The target is a DUF3572 domain-containing protein from Hyphomicrobiales.

Target sequence: MIRDREPPMSLEGAEQLAIKALAFLASEPEELGRFLALAGIGPETLRTAAADPGFLAAVLEYFLENEPLLLVLAARDNIRPTMFAAARFLLDREMSDGDHSA

Starting nanobody, numbered sequentially along its chain: QVQLVESGGGVVQPGRSLRLSCAASGFTISFYKMGWYRQAPGKQRELVASIKFLTDGTYYADSVKGRFTISRDNSKNTMYLQMNSLKPEDTAVYYCAKRGFGGLRNARDVWGQGTQVTVSS

Folding the sequences together gives this model.
Amino acid sequence: MIRDREPPMSLEGAEQLAIKALAFLASEPEELGRFLALAGIGPETLRTAAADPGFLAAVLEYFLENEPLLLVLAARDNIRPTMFAAARFLLDREMSDGDHSA
Amino acid sequence: QVQLVESGGGVVQPGRSLRLSCAASGFTISFYKMGWYRQAPGKQRELVASIKFLTDGTYYADSVKGRFTISRDNSKNTMYLQMNSLKPEDTAVYYCAKRGFGGLRNARDVWGQGTQVTVSS
Repeated sequence: MIRDREPPMSLEGAEQLAIKALAFLASEPEELGRFLALAGIGPETLRTAAADPGFLAAVLEYFLENEPLLLVLAARDNIRPTMFAAARFLLDREMSDGDHSA
Repeated sequence: QVQLVESGGGVVQPGRSLRLSCAASGFTISFYKMGWYRQAPGKQRELVASIKFLTDGTYYADSVKGRFTISRDNSKNTMYLQMNSLKPEDTAVYYCAKRGFGGLRNARDVWGQGTQVTVSS
């Protein structure tokens, strides 16, 4: 059996990392604004969007696409950067597009 | 309740264009990988195009590459498929789909009812 060289992340651990990323994003008004604009979320839809099961995965994806921001949080909280991708994968178990790759 | 509704299908002559729309309700489209699929009579359903959540990364089947464009308007919670240079081979029922979401127990795919596209001389 081939295990990831890093400890396997649990679903709970993935959710915890995503919540930490959300808290960090919320403390950065310009980055928060960019995330909301990209996601198509306005002030009136934020509560509904935050309740969507896909919300935390979307937050993690934002960090994965913004490496400088990811690295700041990773350094601050002593998190291996690879854990962000692992967490996103666990929160989004959509088949890796099984219709075209798997 | 989660729902996808396709529109924009019809009967057109070869070489013409159609634009399909997929309106989503009950979930935020930008948080999920979305796709257009088609099924011709007697054939298996096939992926036509997909768009990755948030980053707008796209995929196209070889048979439609260069002719079809997938897009979405996140503020309208709606996905589109622009189909140009239509051929008789494109005749099918077209479905939009939200593909499953890992890590949560409600990771089931959601499909629309489909919209018929017929390309005939």

All structures and binding outcomes here are computed predictions, not laboratory measurements.

## Step 1: Phe31Leu

Q: Would Phe31Leu, in the binder's CDR1, tighten or loosen the grip on the target?

A: Loosen it, the prediction says. Phe31 lies against target Ile41, Ala49, Asp52, Gly54, Phe55 and Ala58, whereas leucine keeps only Asp52 and Phe55. The binder shifts, and its framework Asn74 loses a hydrogen bond to the backbone of target Leu38. Leucine seems too small for this largely nonpolar patch, and the starting design remains the parent sequence.

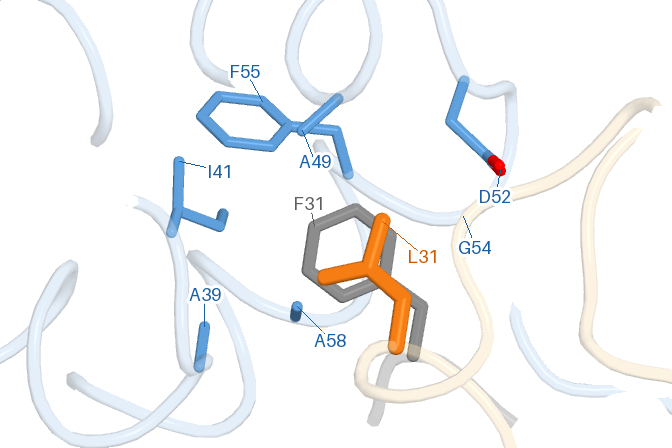
Phe31Leu, with the old side chain in gray, the new one in orange and target residues, including Ile41, Asp52 and Phe55, in blue. Throughout, dashed lines are the polar contacts of just the one model drawn; the discussion ignores those that don't recur across predictions.

## Step 2: Gly102Lys

Q: How would Gly102Lys, in CDR3, change the interaction with the target?

A: It likely wouldn't change it, as modelled. Like glycine, lysine hydrogen-bonds to target Asp92 through its backbone, and the added side chain finds no steady partner. Binder Phe53 loses touch with target Arg88 at no evident cost. The substitution is not kept.

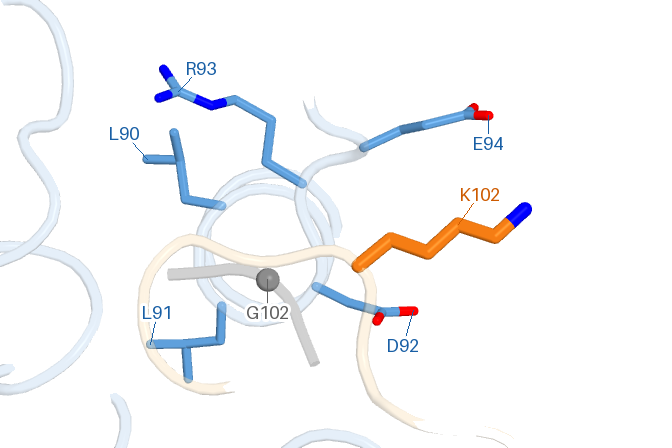
Gly102Lys beside target Leu91, Asp92, Arg93 and Glu94.

## Step 3: Gly103Glu

Q: How does binding shift, if at all, with Gly103Glu in CDR3?

A: It isn't predicted to shift. Glycine only grazes target Leu91 and Arg93. Glutamate could in principle pair with that arginine, but it makes no lasting contact with the target. The parent sequence keeps Gly103.

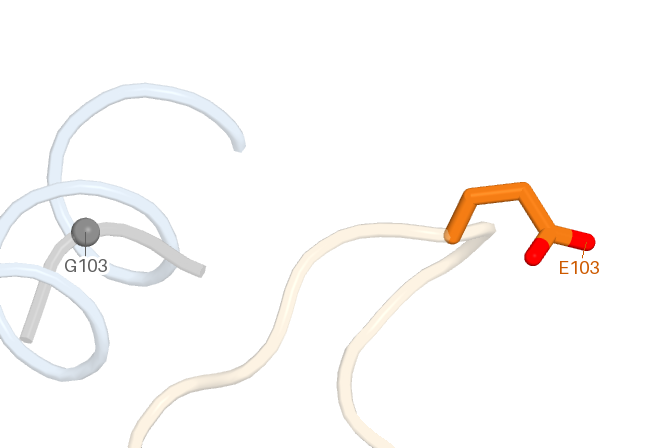
Gly103Glu, with the old binder laid onto the new pose and no target residue near enough to draw.

## Step 4: Phe27Glu

Q: What's the binding outcome of Phe27Glu, in CDR1?

A: A predicted reduction. Phe27 merely brushes target Asp52, and the variant cannot be placed reliably, so contacts don't explain the loss. The ring may support the shape of CDR1, or glutamate may be repelled by that aspartate. Phe27 stays.

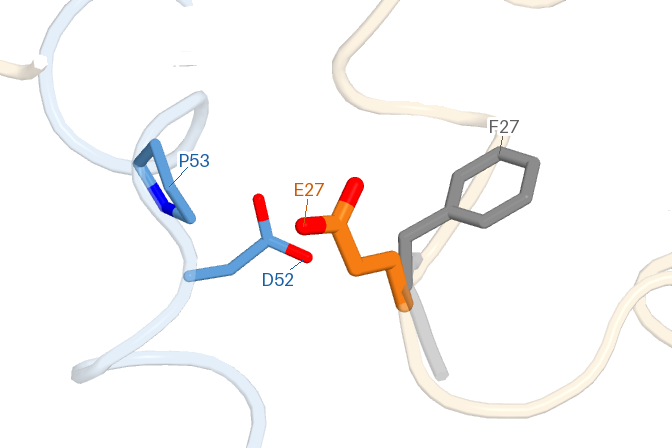
Phe27Glu near target Asp52 and Pro53.

## Step 5: Phe31Asp

Q: Would Phe31Asp, in CDR1, tighten or loosen the grip?

A: Loosen it greatly, by prediction. The variant has no dependable modelled position on the target. Aspartate presumably cannot replace the ring's packing against target Ile41, Phe55 and their neighbours, and it would bring a negative charge close to target Asp52. The parent sequence is unchanged.

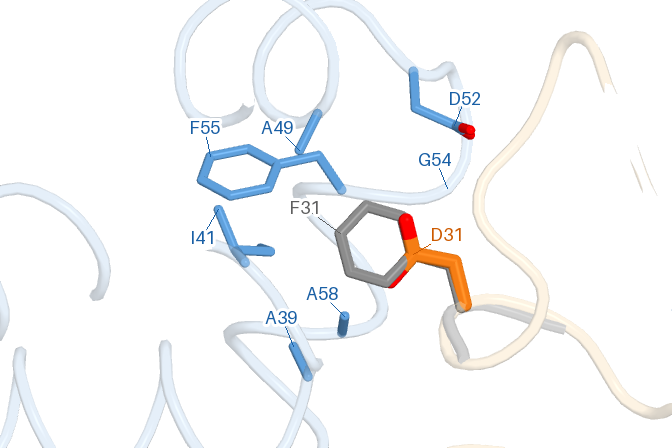
Phe31Asp laid onto the earlier design's pose, with target Ile41, Asp52, Phe55 and Ala58.

## Step 6: Gly102Arg

Q: How would Gly102Arg, in CDR3, change the interaction?

A: It is expected to strengthen it. The binder repositions, trading glycine's backbone hydrogen bond with target Asp92 for one with target Leu91, and arginine forms a salt bridge with Glu94 in the adjoining target loop. Since lysine brings no gain, positive charge alone seems insufficient, and arginine's reach or hydrogen-bonding geometry may matter. Gly102Arg enters the parent sequence.

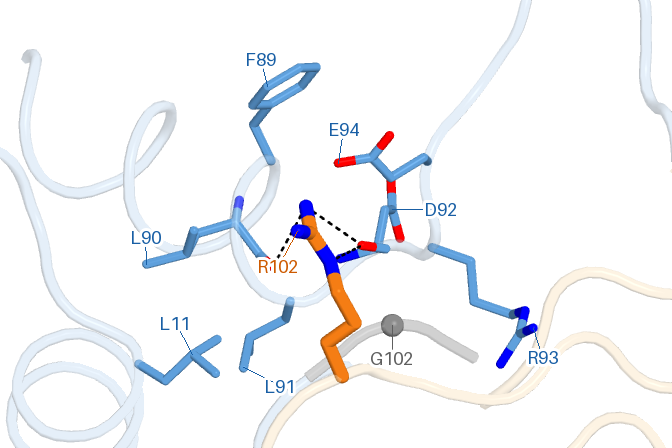
Gly102Arg with target Leu91, Asp92 and Glu94.

## Step 7: Leu54Ile

Q: Does binding shift with Leu54Ile, in CDR2?

A: Not appreciably, in the prediction. Leucine rests against target Leu38, Glu61 and Tyr62, and isoleucine keeps these contacts while adding target Glu65. This helical surface appears to accept either nonpolar shape. The parent sequence retains Leu54.

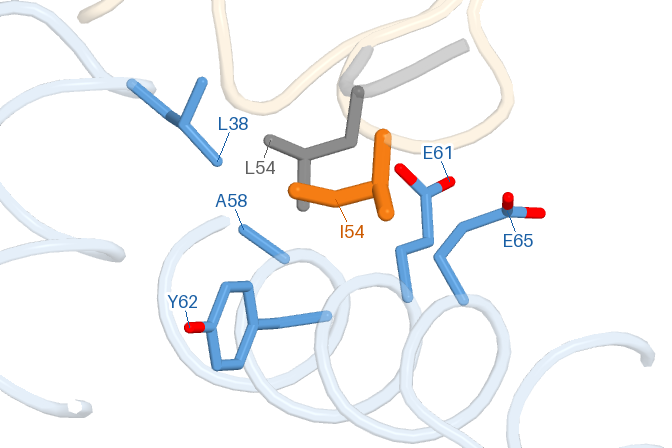
Leu54Ile among target Leu38, Glu61, Tyr62 and Glu65.

## Step 8: Arg102Asn

Q: What's the binding outcome of Arg102Asn, in CDR3?

A: A large predicted improvement. Asparagine gives up the salt bridge with target Glu94 but keeps the backbone hydrogen bond with target Leu91. It also nestles against target Leu11, Leu91 and Arg93 and hydrogen-bonds to the backbone of target Leu90 and Asp92. A short amide seems well suited to the backbone groups exposed where this helix gives way to a loop.

CDR2 gains too: binder Phe53 meets target Leu38, and the backbones of binder Leu54 and Thr55 hydrogen-bond to target Glu61. Asn102 is carried into the parent sequence.

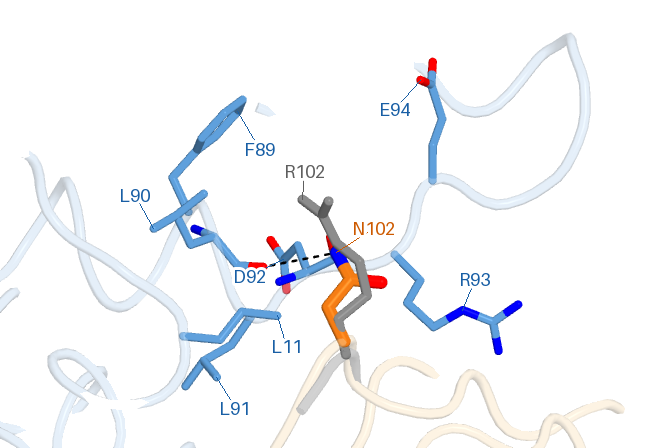
Arg102Asn with target Leu11, Leu90, Leu91, Asp92, Arg93 and Glu94.

## Step 9: Asn106Asp

Q: Would Asn106Asp, in CDR3, tighten or loosen the grip?

A: Neither, likely, as computed. Both side chains lean on target Pro53. They are close in size and shape, and the added charge appears to be tolerated without finding a partner. Asn106 stays.

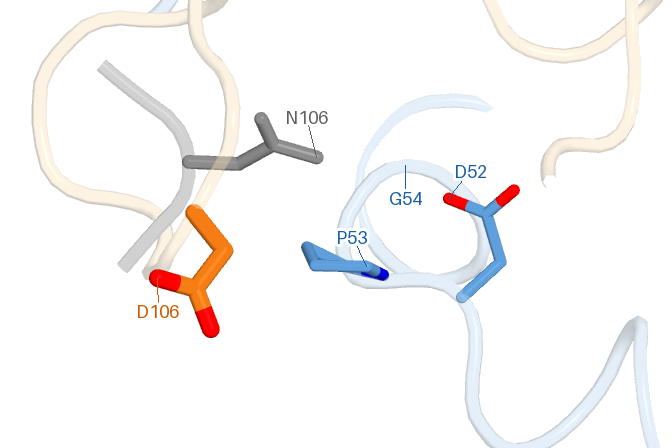
Asn106Asp beside target Asp52, Pro53 and Gly54.

## Step 10: Asn106Val

Q: How would Asn106Val change the interaction?

A: It is predicted to weaken it sharply. Valine loses the contact with target Pro53, and the binder moves. Its Tyr32 stops packing against target Gly54, and its Phe53 leaves target Phe35 and Leu38. New contacts, including a salt bridge from binder Lys33 to target Glu94, do not compensate. Because aspartate is tolerated, CDR3 may need a small polar residue here to hold its shape. The substitution is dropped.

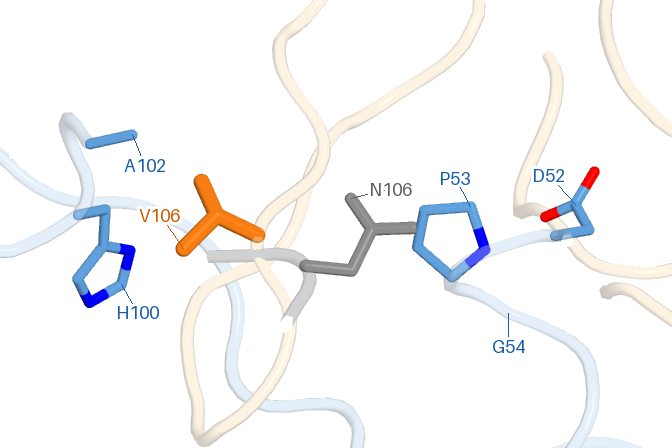
Asn106Val with target Asp52, Pro53, Gly54 and His100.

## Step 11: Phe31Asp with Asn102

Q: How does binding shift, if at all, with Phe31Asp now that the parent sequence carries Asn102?

A: It shifts far downward in the prediction. The ring still occupies the same patch in the parent sequence, and again the aspartate variant cannot be placed with confidence. The added CDR3 contacts apparently cannot make up for losing this CDR1 anchor. Phe31 remains.

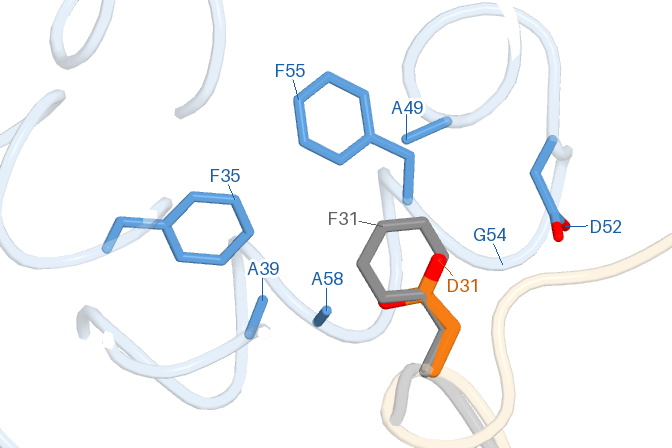
Phe31Asp laid onto the earlier design's pose, with target Phe35, Ala49, Asp52 and Phe55.

## Step 12: Phe31Leu with Asn102

Q: What's the binding outcome of Phe31Leu in this same parent sequence?

A: A computed reduction. Leucine holds on to target Asp52, Gly54 and Phe55 but misses Ile41, Ala49 and Ala58, and binder Asn74 loses its contacts with target Leu38 and Ala39. In both backgrounds leucine costs less than aspartate, suggesting that nonpolar character helps and that the full ring fills the site better. Phe31 is kept.

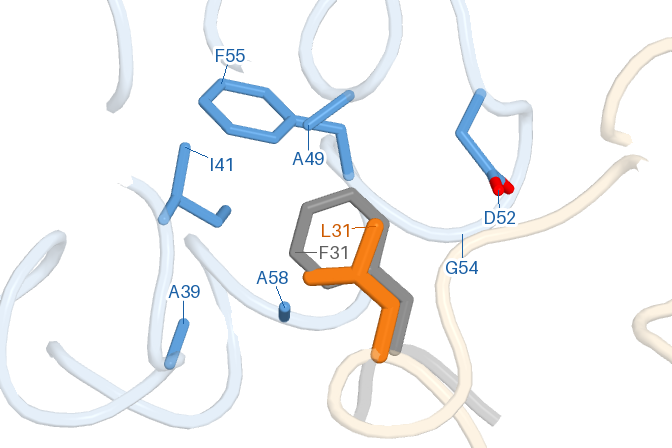
Phe31Leu among target Ile41, Ala49, Asp52, Gly54, Phe55 and Ala58.

## Step 13: Asn102Phe

Q: Would Asn102Phe, in CDR3, tighten or loosen the grip?

A: Loosen it considerably, as modelled. The hydrogen bonds to the backbone of target Leu90, Leu91 and Asp92 disappear, and the ring touches only target Met95. The binder shifts, taking its Phe53 away from target Phe35, Leu38 and Ala39. Phenylalanine's side chain cannot make the amide's hydrogen bonds and is probably too bulky for its niche. Asn102 stays.

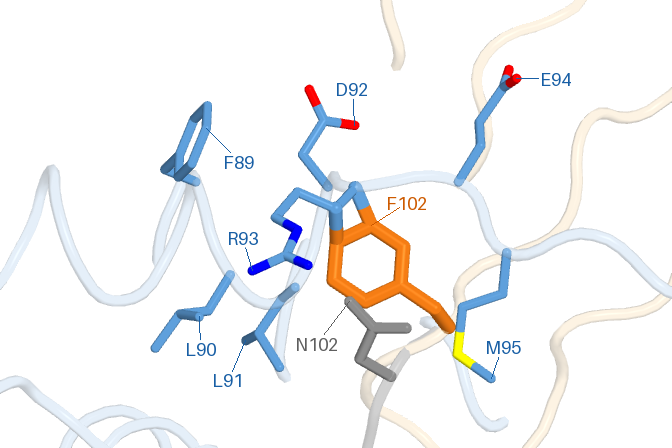
Asn102Phe with target Leu90, Leu91, Asp92 and Met95.

## Step 14: Leu54Lys

Q: How would Leu54Lys, in CDR2, change the interaction?

A: It is expected to weaken it greatly. Leucine sits against target Glu61, Tyr62 and Glu65, with a backbone hydrogen bond to Glu61. Lysine contacts only Glu65, through packing and a backbone hydrogen bond, and forms no salt bridge despite the nearby acids. Binder Thr55 also loses its packing against both glutamates. With isoleucine tolerated, nonpolar packing seems to matter more here than opposite charge. Leu54 is retained.

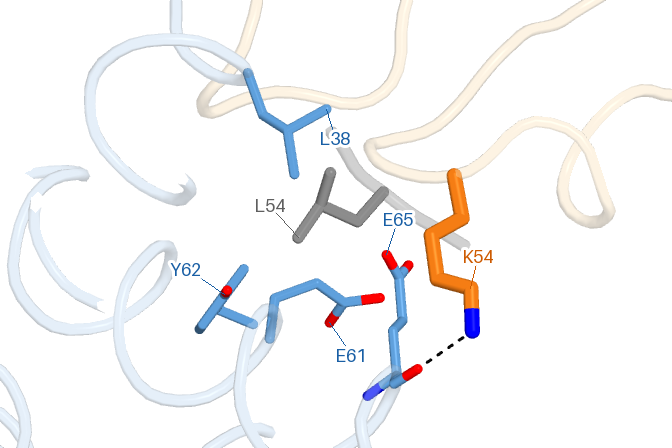
Leu54Lys near target Leu38, Glu61, Tyr62 and Glu65.

## Step 15: Arg99Gln

Q: Can you tell me how binding shifts, if at all, with Arg99Gln in CDR3?

A: It is predicted to shift steeply downward. Although binder Arg99 lies near the like charge of target Arg93, it packs against that residue and target Met95, and hydrogen-bonds to the backbone of target Glu94. Glutamine makes no stable contact, the binder moves, and the CDR2 backbone bonds to target Glu61 are lost. Arginine's reach seems to outweigh any repulsion, and it stays in the parent sequence.

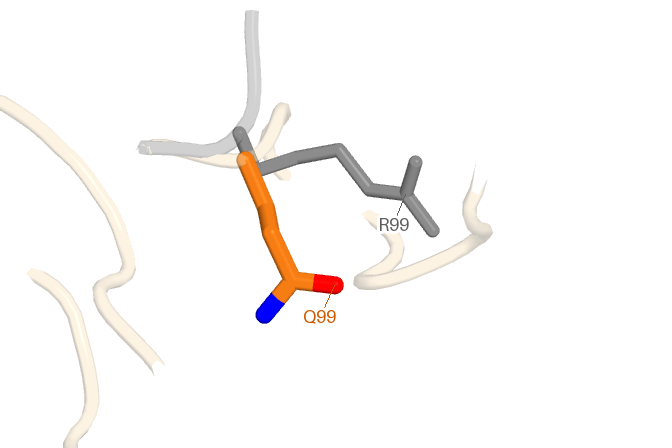
Arg99Gln, with the old binder laid onto the new pose and no target residue close enough to show.

## Step 16: Phe101Glu

Q: What's the binding outcome of Phe101Glu, in CDR3?

A: A large predicted reduction. The ring spans target Gly54, Ala57 and Leu91, of which glutamate keeps only Leu91. Glutamate gains a salt bridge with target Arg88 and a hydrogen bond to the backbone of target Asp92, but sits near that aspartate's negative charge. Binder Lys33 also gains salt bridges, while binder Leu54 and Thr55 lose their hydrogen bonds to target Glu61. The new charge pairs apparently cannot replace the lost packing and bonds. Phe101 is kept.

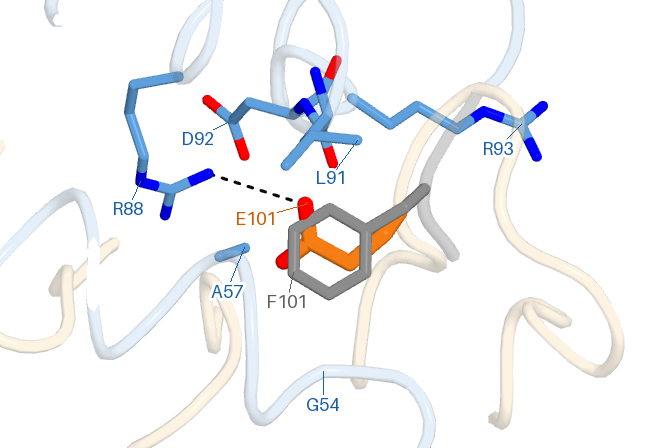
Phe101Glu with target Gly54, Ala57, Arg88, Leu91 and Asp92.

## What the predictions favor

The best design is the starting nanobody with the single substitution Gly102Asn, and it is predicted to bind far better than the start.

Final sequence: QVQLVESGGGVVQPGRSLRLSCAASGFTISFYKMGWYRQAPGKQRELVASIKFLTDGTYYADSVKGRFTISRDNSKNTMYLQMNSLKPEDTAVYYCAKRGFNGLRNARDVWGQGTQVTVSS

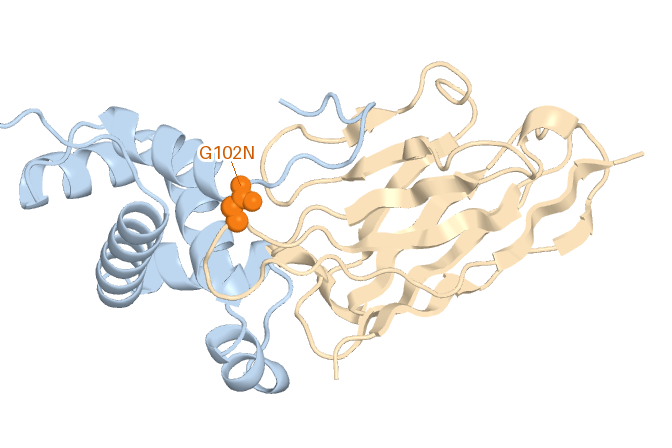
The whole final complex, with the target in pale blue, the binder in pale orange and the Gly102Asn side chain as orange spheres.

In CDR1, the predictions favor an aromatic ring at binder position 31, filling the patch around target Ile41, Phe55 and Ala58. Binder Thr28 and Tyr32 hydrogen-bond to target Asp52 nearby, though neither is tested by substitution. Phe27 is preferred to glutamate despite its slight contact. In CDR2, leucine or isoleucine suits position 54, against target Glu61 and Tyr62, with the untested binder Phe53 and Thr55 packing on either side.

In CDR3, they favor asparagine at 102 to bond with the target backbone from Leu90 to Asp92, phenylalanine at 101 for nonpolar packing, the long arginine at 99 along the target loop, and a small polar asparagine or aspartate at 106 beside target Pro53.

They disfavor a smaller side chain at binder position 31, phenylalanine at 102, valine at 106 and glutamine at 99. They also argue against trading the nonpolar side chains at 31, 54 and 101 for charged ones, even where the target offers an opposite charge nearby.